# Reading an antibody interface on a Vibrio TUDOR domain protein

The target is a hypervirulence associated TUDOR domain-containing protein from Vibrio, possibly a single domain of it: MKTKRKAEDFKVDQKVSWTSQARGAVTKKSGKVVAIKPVGITSSAYAKANFPNHAKMFDGHLDSRKVTLLVEVPNGNAKPKLYLPYPSTLKDED

The starting binder is an antibody Fv: VH: QVQLVQSGAEVKKPGSSVKVSCKASGGTFRKFAIHWVRQAPGQGLEWMGGIIVSSGTTDYNQRFKGRVTITADESTSTAYMELSSLRSEDTAVYYCARTLAVDAPHDGLRYWGQGTLVTVSS VL: DIVMTQTPLSLSVTPGQPASISCRSSQSLVNSRGASLLHWYLQKPGQSPQLLIYFGWPQLSGVPDRFSGSGSGTDFTLKISRVEAEDVGVYYCMQSLQTPYTFGQGTKLEIK

Computed backbone of the complex, before any changes:
Amino acid sequence: MKTKRKAEDFKVDQKVSWTSQARGAVTKKSGKVVAIKPVGITSSAYAKANFPNHAKMFDGHLDSRKVTLLVEVPNGNAKPKLYLPYPSTLKDED
Amino acid sequence: QVQLVQSGAEVKKPGSSVKVSCKASGGTFRKFAIHWVRQAPGQGLEWMGGIIVSSGTTDYNQRFKGRVTITADESTSTAYMELSSLRSEDTAVYYCARTLAVDAPHDGLRYWGQGTLVTVSS
Amino acid sequence: DIVMTQTPLSLSVTPGQPASISCRSSQSLVNSRGASLLHWYLQKPGQSPQLLIYFGWPQLSGVPDRFSGSGSGTDFTLKISRVEAEDVGVYYCMQSLQTPYTFGQGTKLEIK
């Protein structure tokens, strides 16, 4: 039986991928876990403090009671992007 | 609720050693770092060292010149700090503290133990 | 070692008035991601230190919003917009950019 993973089941520097849908298109994203946000702070505030030079690809203002997973995706020569994928959608990459 | 409970106060003679325990509850112990900070009476805070629980990797303030040993036991969720060759100036309250985020060894110290007074007198 | 210098070392404030505490580091506290690894703690009388400000910015849940942090690089400020009696104690800044982690000397806040 497959157990859904939670954000706490990941570790910093772990490489991951997932698919997402935006405007009707399905895209694959690959990135690296850069933080496992603890309870007691919103993802928006946490990202502002810890990743001021990243482009936030999420809202994250209402999640102070959740542990969330911050994943960095390279963006060429531009600011790297920071996502909050659901942990259950992630696949491990090597 | 994350909680750190430390061992009780101790009175020691110069030249002896002390070992302070710090039992963690309310979280996944192995995923965090535990740091030790001391405070002499009427003085400020001084970082002594820390341990990354999962790897056992330690780092120490060189001010203590190898007198400090920090260990962790995952099976009991307990960290230990041992200070050897005690001197009167080692009289202080010793705190353990845990980092805020998982896998963040250079993090803020979110949870603190109640402190352990160690008195070194002849 | 990175030296942390707090000013003032003592502060006496009328209840309801603002307070400001400065922390200066001997070198930049900015890491490779641009974050400032500077934290603020309050130690109330007879208690363990408690984390107030994380990485110079965000307030933790349960910390009153009258507390705020600002600054970057080498100069940081903790502000209390309206001091209350429960705010008495000693405030410490701490850098966690590199070991040994170091604290400021502390700022004692009193009500007058």

Numbering runs sequentially along each chain shown, and antibody residues are labelled heavy-chain or light-chain. All structures and binding outcomes here are computed, so experiments might tell a different story.

The heavy-chain loops meet target E8, V12, I36 and P38. Light-chain CDR-L2 lies against target G40 and a helix spanning A45 to N50, while CDR-L1 reaches the end of that helix and the following loop, including target F51.

## 1. Light-chain P58->V

Predicted affinity increases with light-chain P58->V. The proline in CDR-L2 rests on target A45 and A49, whereas valine meets target I41, and neighbouring light-chain W57 picks up the contact with A45.

A branched hydrophobic side chain is a natural partner for isoleucine, so the gain plausibly comes from reaching I41 while keeping the helix covered. This variant becomes the running best.

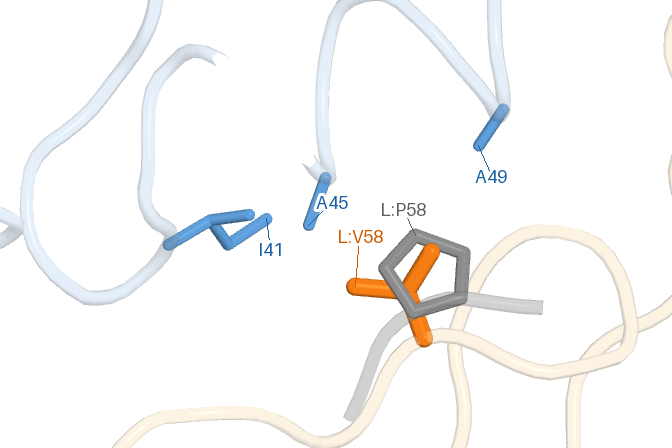
Light-chain P58->V beside target I41, A45 and A49, with the old side chain gray, the new one orange and target residues blue. Only one of the repeated predictions is pictured each time, with dashes for its possible hydrogen bonds; the text goes by what most predictions agree on, which may be fewer bonds.

## 2. Light-chain R33->S, V58->Y and S61->D

Together, light-chain R33->S, V58->Y and S61->D make a far poorer predicted binder. In the running best, light-chain R33 lies against target F51 and hydrogen bonds with target N50 and N53. Light-chain V58 touches target I41, and light-chain S61 pairs its backbone with that of target G40.

The variant cannot be placed reliably on the target, so its contacts are unknown and no single substitution can be blamed. None is kept.

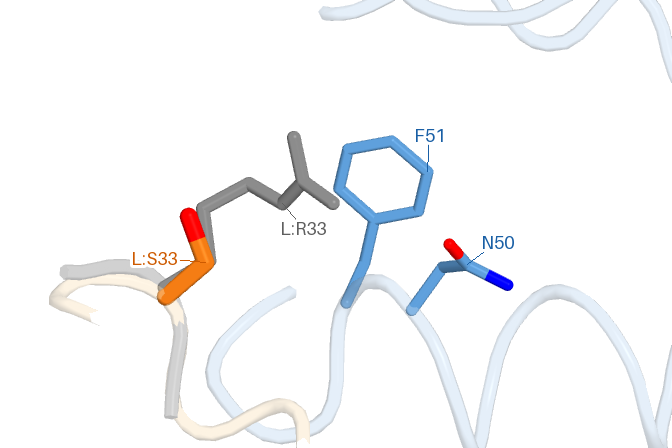
Light-chain R33->S, overlaid on the earlier design's pose, near target N50 and F51.

## 3. Heavy-chain V102->M

Heavy-chain V102->M gives a better predicted binder. Valine at this CDR-H3 position touches only target I36, while methionine also reaches target E8. In CDR-H1, heavy-chain K31 moves its hydrogen bond from the backbone of target E8 to that of F10.

The longer, flexible side chain probably fills space that valine leaves empty. Methionine joins the running best.

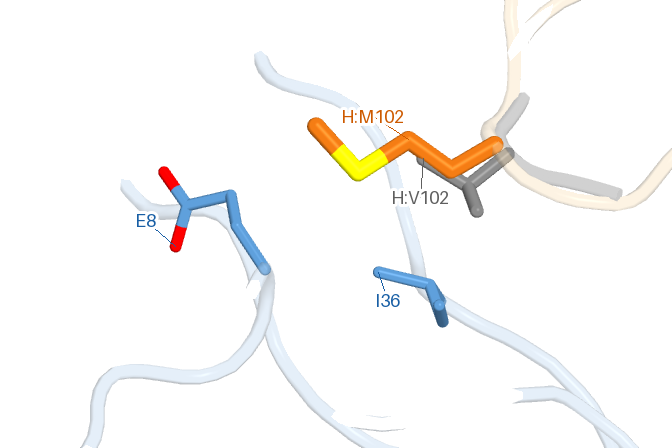
Heavy-chain V102->M with target E8 and I36.

## 4. Heavy-chain M102->A

With heavy-chain M102->A, predicted affinity decreases sharply. Methionine spans target E8 and I36, and the alanine variant has no dependable binding geometry.

A lone methyl group is presumably too short for this surface. That fits the order at this position, with methionine ahead of valine and alanine far behind. Methionine stays.

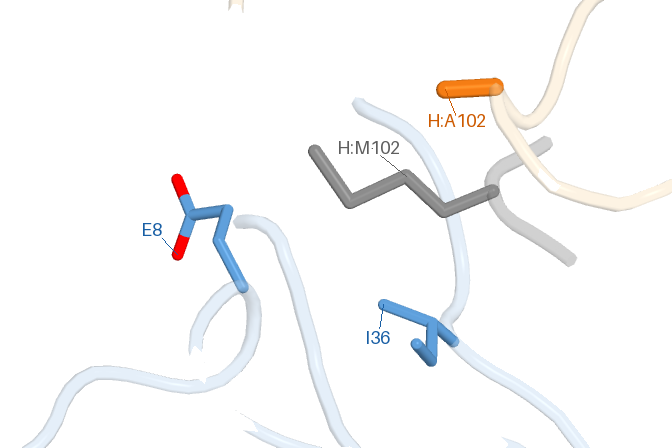
Heavy-chain M102->A, placed on the earlier design's pose, with target E8 and I36.

## 5. Light-chain F55->T, G56->A and S61->D

Predicted affinity increases when light-chain F55->T, G56->A and S61->D are combined in CDR-L2. The aspartate keeps the backbone pairing with target G40 and adds a hydrogen bond to target S64, whose hydroxyl suits a carboxylate. Threonine retains phenylalanine's contact with target A49 but leaves target N50. That asparagine gains a hydrogen bond with light-chain Y54, while its backbone loses one from light-chain R33. Neither residue at light-chain 56 touches the target consistently.

The new polar contacts may explain the gain, though the credit cannot be divided. All three substitutions enter the running best.

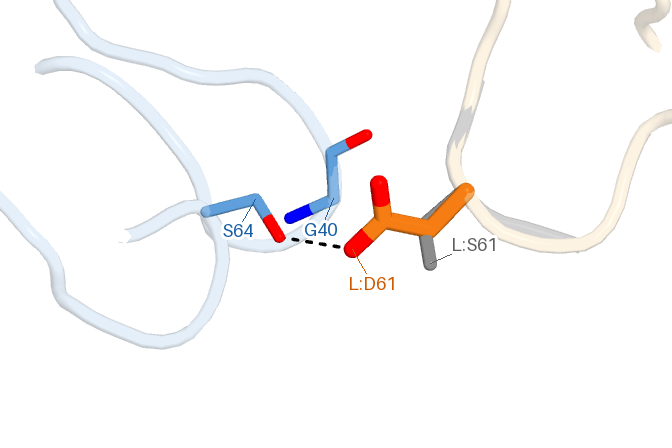
Light-chain S61->D with target G40 and S64.

## 6. Light-chain R33->M

Light-chain R33->M produces a much poorer predicted binder. Arginine in CDR-L1 sits against target F51, and with methionine the modelled complex is too uncertain to read.

Methionine offers length but lacks the flat, positively charged guanidinium group that pairs well with aromatic rings. Losing that chemistry may be the cost, and could also contribute in variant 2. Arginine is retained.

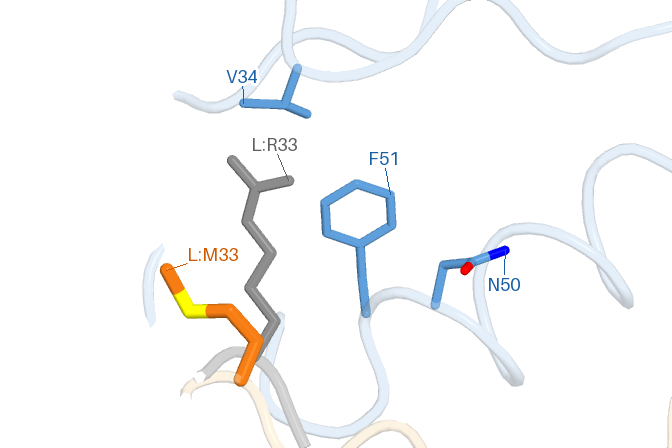
Light-chain R33->M, overlaid on the earlier design's pose, near target V34, N50 and F51.

## 7. Heavy-chain K31->R and M102->V, light-chain D61->S

Combining heavy-chain K31->R and M102->V with light-chain D61->S decreases predicted affinity. Arginine keeps lysine's hydrogen bond to the target F10 backbone, adds one to the target E8 backbone and touches target K11. Valine, however, loses its packing on E8, and serine gives up target S64 while adding a bond to target G40.

The two reversions may outweigh anything arginine offers, consistent with variant 3, but arginine's own effect is not isolated. The running best stands.

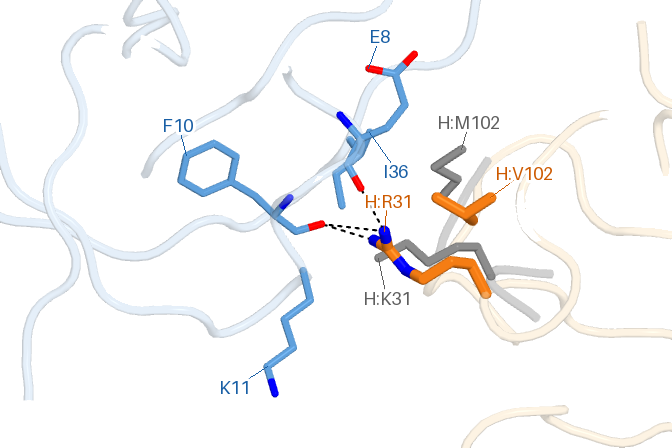
Heavy-chain K31->R and M102->V with target E8, F10, K11 and I36.

## 8. Heavy-chain K31->V

A large decrease in predicted affinity follows heavy-chain K31->V. Valine leans on target E8, but its side chain cannot replace lysine's hydrogen bond to the target F10 backbone. The antibody also shifts, separating heavy-chain A101 from target P38 and light-chain Y54 from target I41.

A short, branched, nonpolar residue here seems to disturb the seating of both chains. Lysine stays.

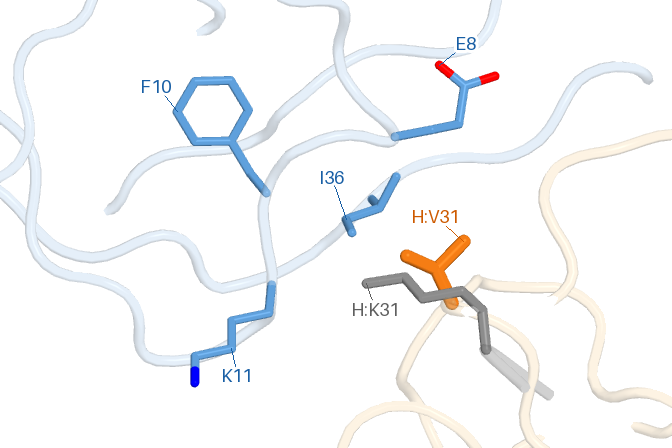
Heavy-chain K31->V among target E8, F10, K11 and I36.

## 9. Light-chain V58->Y

On its own, light-chain V58->Y makes a far poorer predicted binder. Valine nestles against target I41, while the tyrosine variant yields no trustworthy pose.

The space between I41 and the target helix is probably too tight for an aromatic ring. This substitution may therefore account for some of the loss in variant 2. Valine is kept.

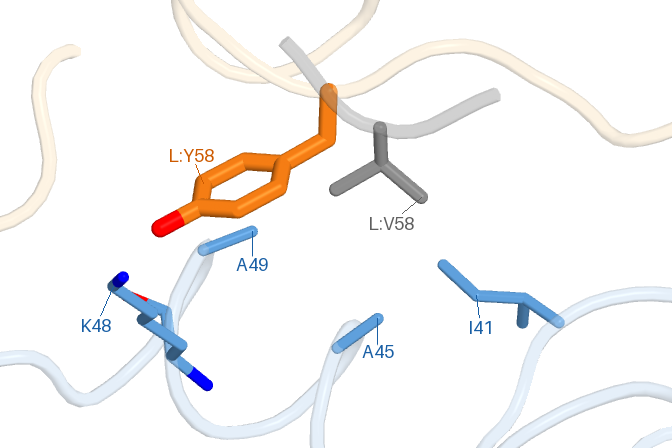
Light-chain V58->Y, placed on the earlier design's pose, with target I41, A45, K48 and A49.

## 10. Heavy-chain D103->Y

Predicted affinity is about the same after heavy-chain D103->Y. Aspartate in CDR-H3 touches target V12 and hydrogen bonds to its backbone. Tyrosine loses that bond but spreads across target K11, V12 and I36, and heavy-chain K31 switches from the target F10 backbone to that of E8.

Broader packing appears to offset the missing polar contact. The running best keeps aspartate.

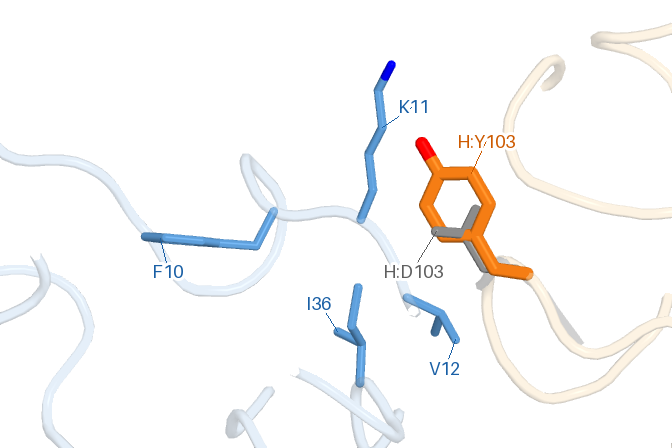
Heavy-chain D103->Y with target F10, K11, V12 and I36.

## 11. Heavy-chain K31->D, light-chain T55->F and V58->A

The variant carrying heavy-chain K31->D with light-chain T55->F and V58->A is a poorer predicted binder. Aspartate trades the bond to target F10 for a salt bridge with target K11. Phenylalanine regains contact with target N50, and alanine only grazes target I41, A45 and A49. Light-chain Y54 loses both its I41 contact and its N50 hydrogen bond, and light-chain R33 ends up near the like charge of target K32.

Thinner packing around I41 is one plausible cause among several. None of these substitutions is carried forward.

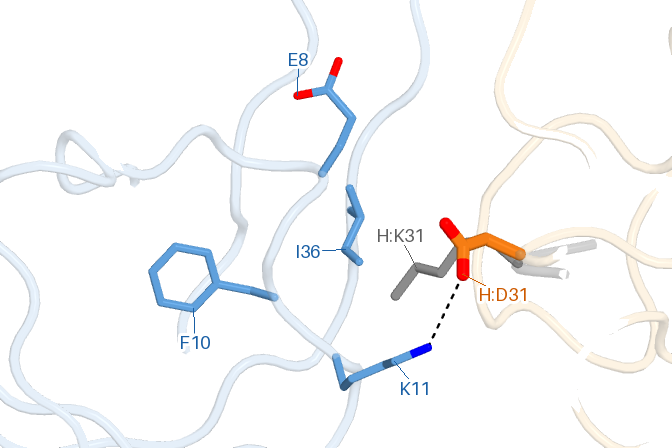
Heavy-chain K31->D with target E8, F10, K11 and I36.

## 12. Heavy-chain K31->N, light-chain T55->F and D61->S

Predicted affinity decreases greatly with heavy-chain K31->N plus light-chain T55->F and D61->S. Asparagine bonds to the backbone of target E8 instead of F10, and serine keeps target G40 but loses S64. As in variant 11, phenylalanine touches target N50 and the hydrogen bond from light-chain Y54 disappears.

That recurrence suggests the ring interferes with the bond, although these modest contact changes do not fully explain so large a drop. The running best is unchanged.

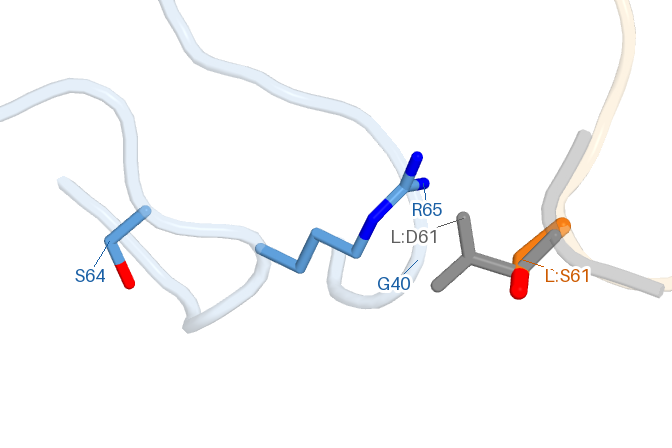
Light-chain D61->S with target G40, S64 and R65.

## 13. Light-chain R33->Y, T55->F and W57->F

Light-chain R33->Y, T55->F and W57->F together yield a much poorer predicted binder. Beforehand, the arginine meets target F51, the threonine meets target A49, and the tryptophan covers target A45, K48 and A49. No reliable arrangement emerges afterwards.

Losing the arginine's charge, crowding target N50 and shrinking the ring over the helix could each contribute. All three substitutions are set aside.

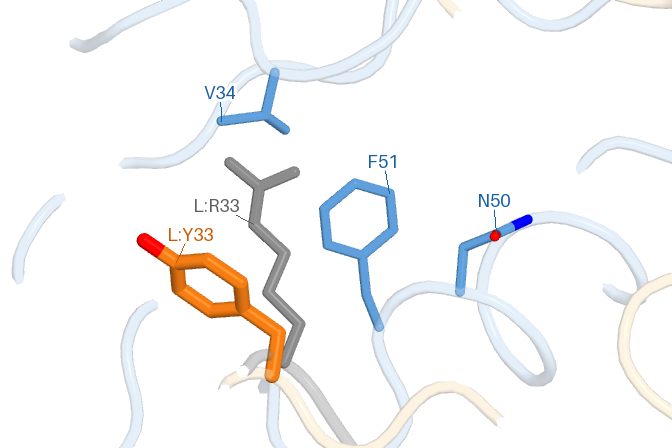
Light-chain R33->Y, overlaid on the earlier design's pose, near target V34, N50 and F51.

## 14. Heavy-chain D103->R

Heavy-chain D103->R decreases predicted affinity. Arginine leaves target V12, touching target K11 and bonding to the target F10 backbone instead. Heavy-chain K31 moves its own bond from F10 to target E8.

That move also occurs with the tolerated tyrosine, so likelier causes are the lost V12 contact and a positive charge beside K11. Aspartate remains.

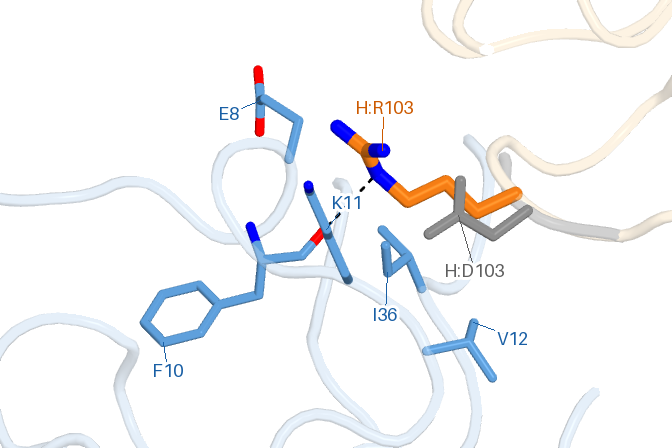
Heavy-chain D103->R with target E8, F10, K11, V12 and I36.

## 15. Heavy-chain K31->H

Heavy-chain K31->H leaves predicted affinity essentially unchanged. Histidine gives up the bond to target F10 and merely brushes target E8, while light-chain Y54 gains packing against target N50.

The F10 bond thus appears dispensable, and valine's loss in variant 8 may owe more to its branched shape or lack of polarity. The running best retains lysine.

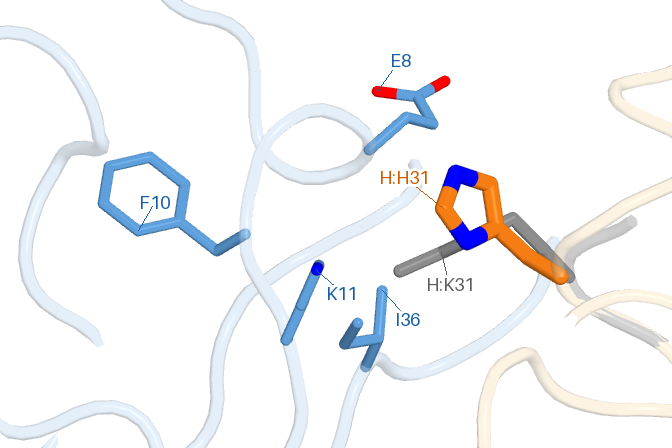
Heavy-chain K31->H with target E8, F10, K11 and I36.

## What this target wants from a binder

The best design overall is variant 5: VH: QVQLVQSGAEVKKPGSSVKVSCKASGGTFRKFAIHWVRQAPGQGLEWMGGIIVSSGTTDYNQRFKGRVTITADESTSTAYMELSSLRSEDTAVYYCARTLAMDAPHDGLRYWGQGTLVTVSS VL: DIVMTQTPLSLSVTPGQPASISCRSSQSLVNSRGASLLHWYLQKPGQSPQLLIYTAWVQLDGVPDRFSGSGSGTDFTLKISRVEAEDVGVYYCMQSLQTPYTFGQGTKLEIK

It carries heavy-chain V102->M and light-chain F55->T, G56->A, P58->V and S61->D. It is a far better predicted binder than the start, with a confidently modelled interface.

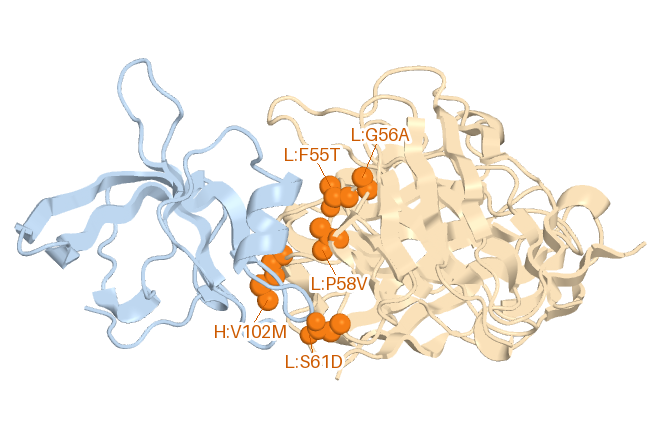
The final complex, with the target pale blue, the binder pale orange and side chains that differ from the start as orange spheres.

On the heavy-chain side, the predictions favor a long hydrophobic residue at 102 to span target E8 and I36, next to heavy-chain L100 and A101 on target P38. Heavy-chain 103 accepts aspartate or tyrosine, both touching target V12, and heavy-chain 31 accepts lysine or histidine.

On the light-chain side, they favor arginine at 33 against target F51 and compact, branched valine at 58 against target I41, with light-chain Y54 and W57 covering the helix. Light-chain T55 and D61 accompany hydrogen bonds to target N50 and S64, though their support comes only from combined substitutions.

The predictions argue against valine at heavy-chain 31, alanine at heavy-chain 102, arginine at heavy-chain 103, tyrosine at light-chain 58, and giving up the arginine at light-chain 33.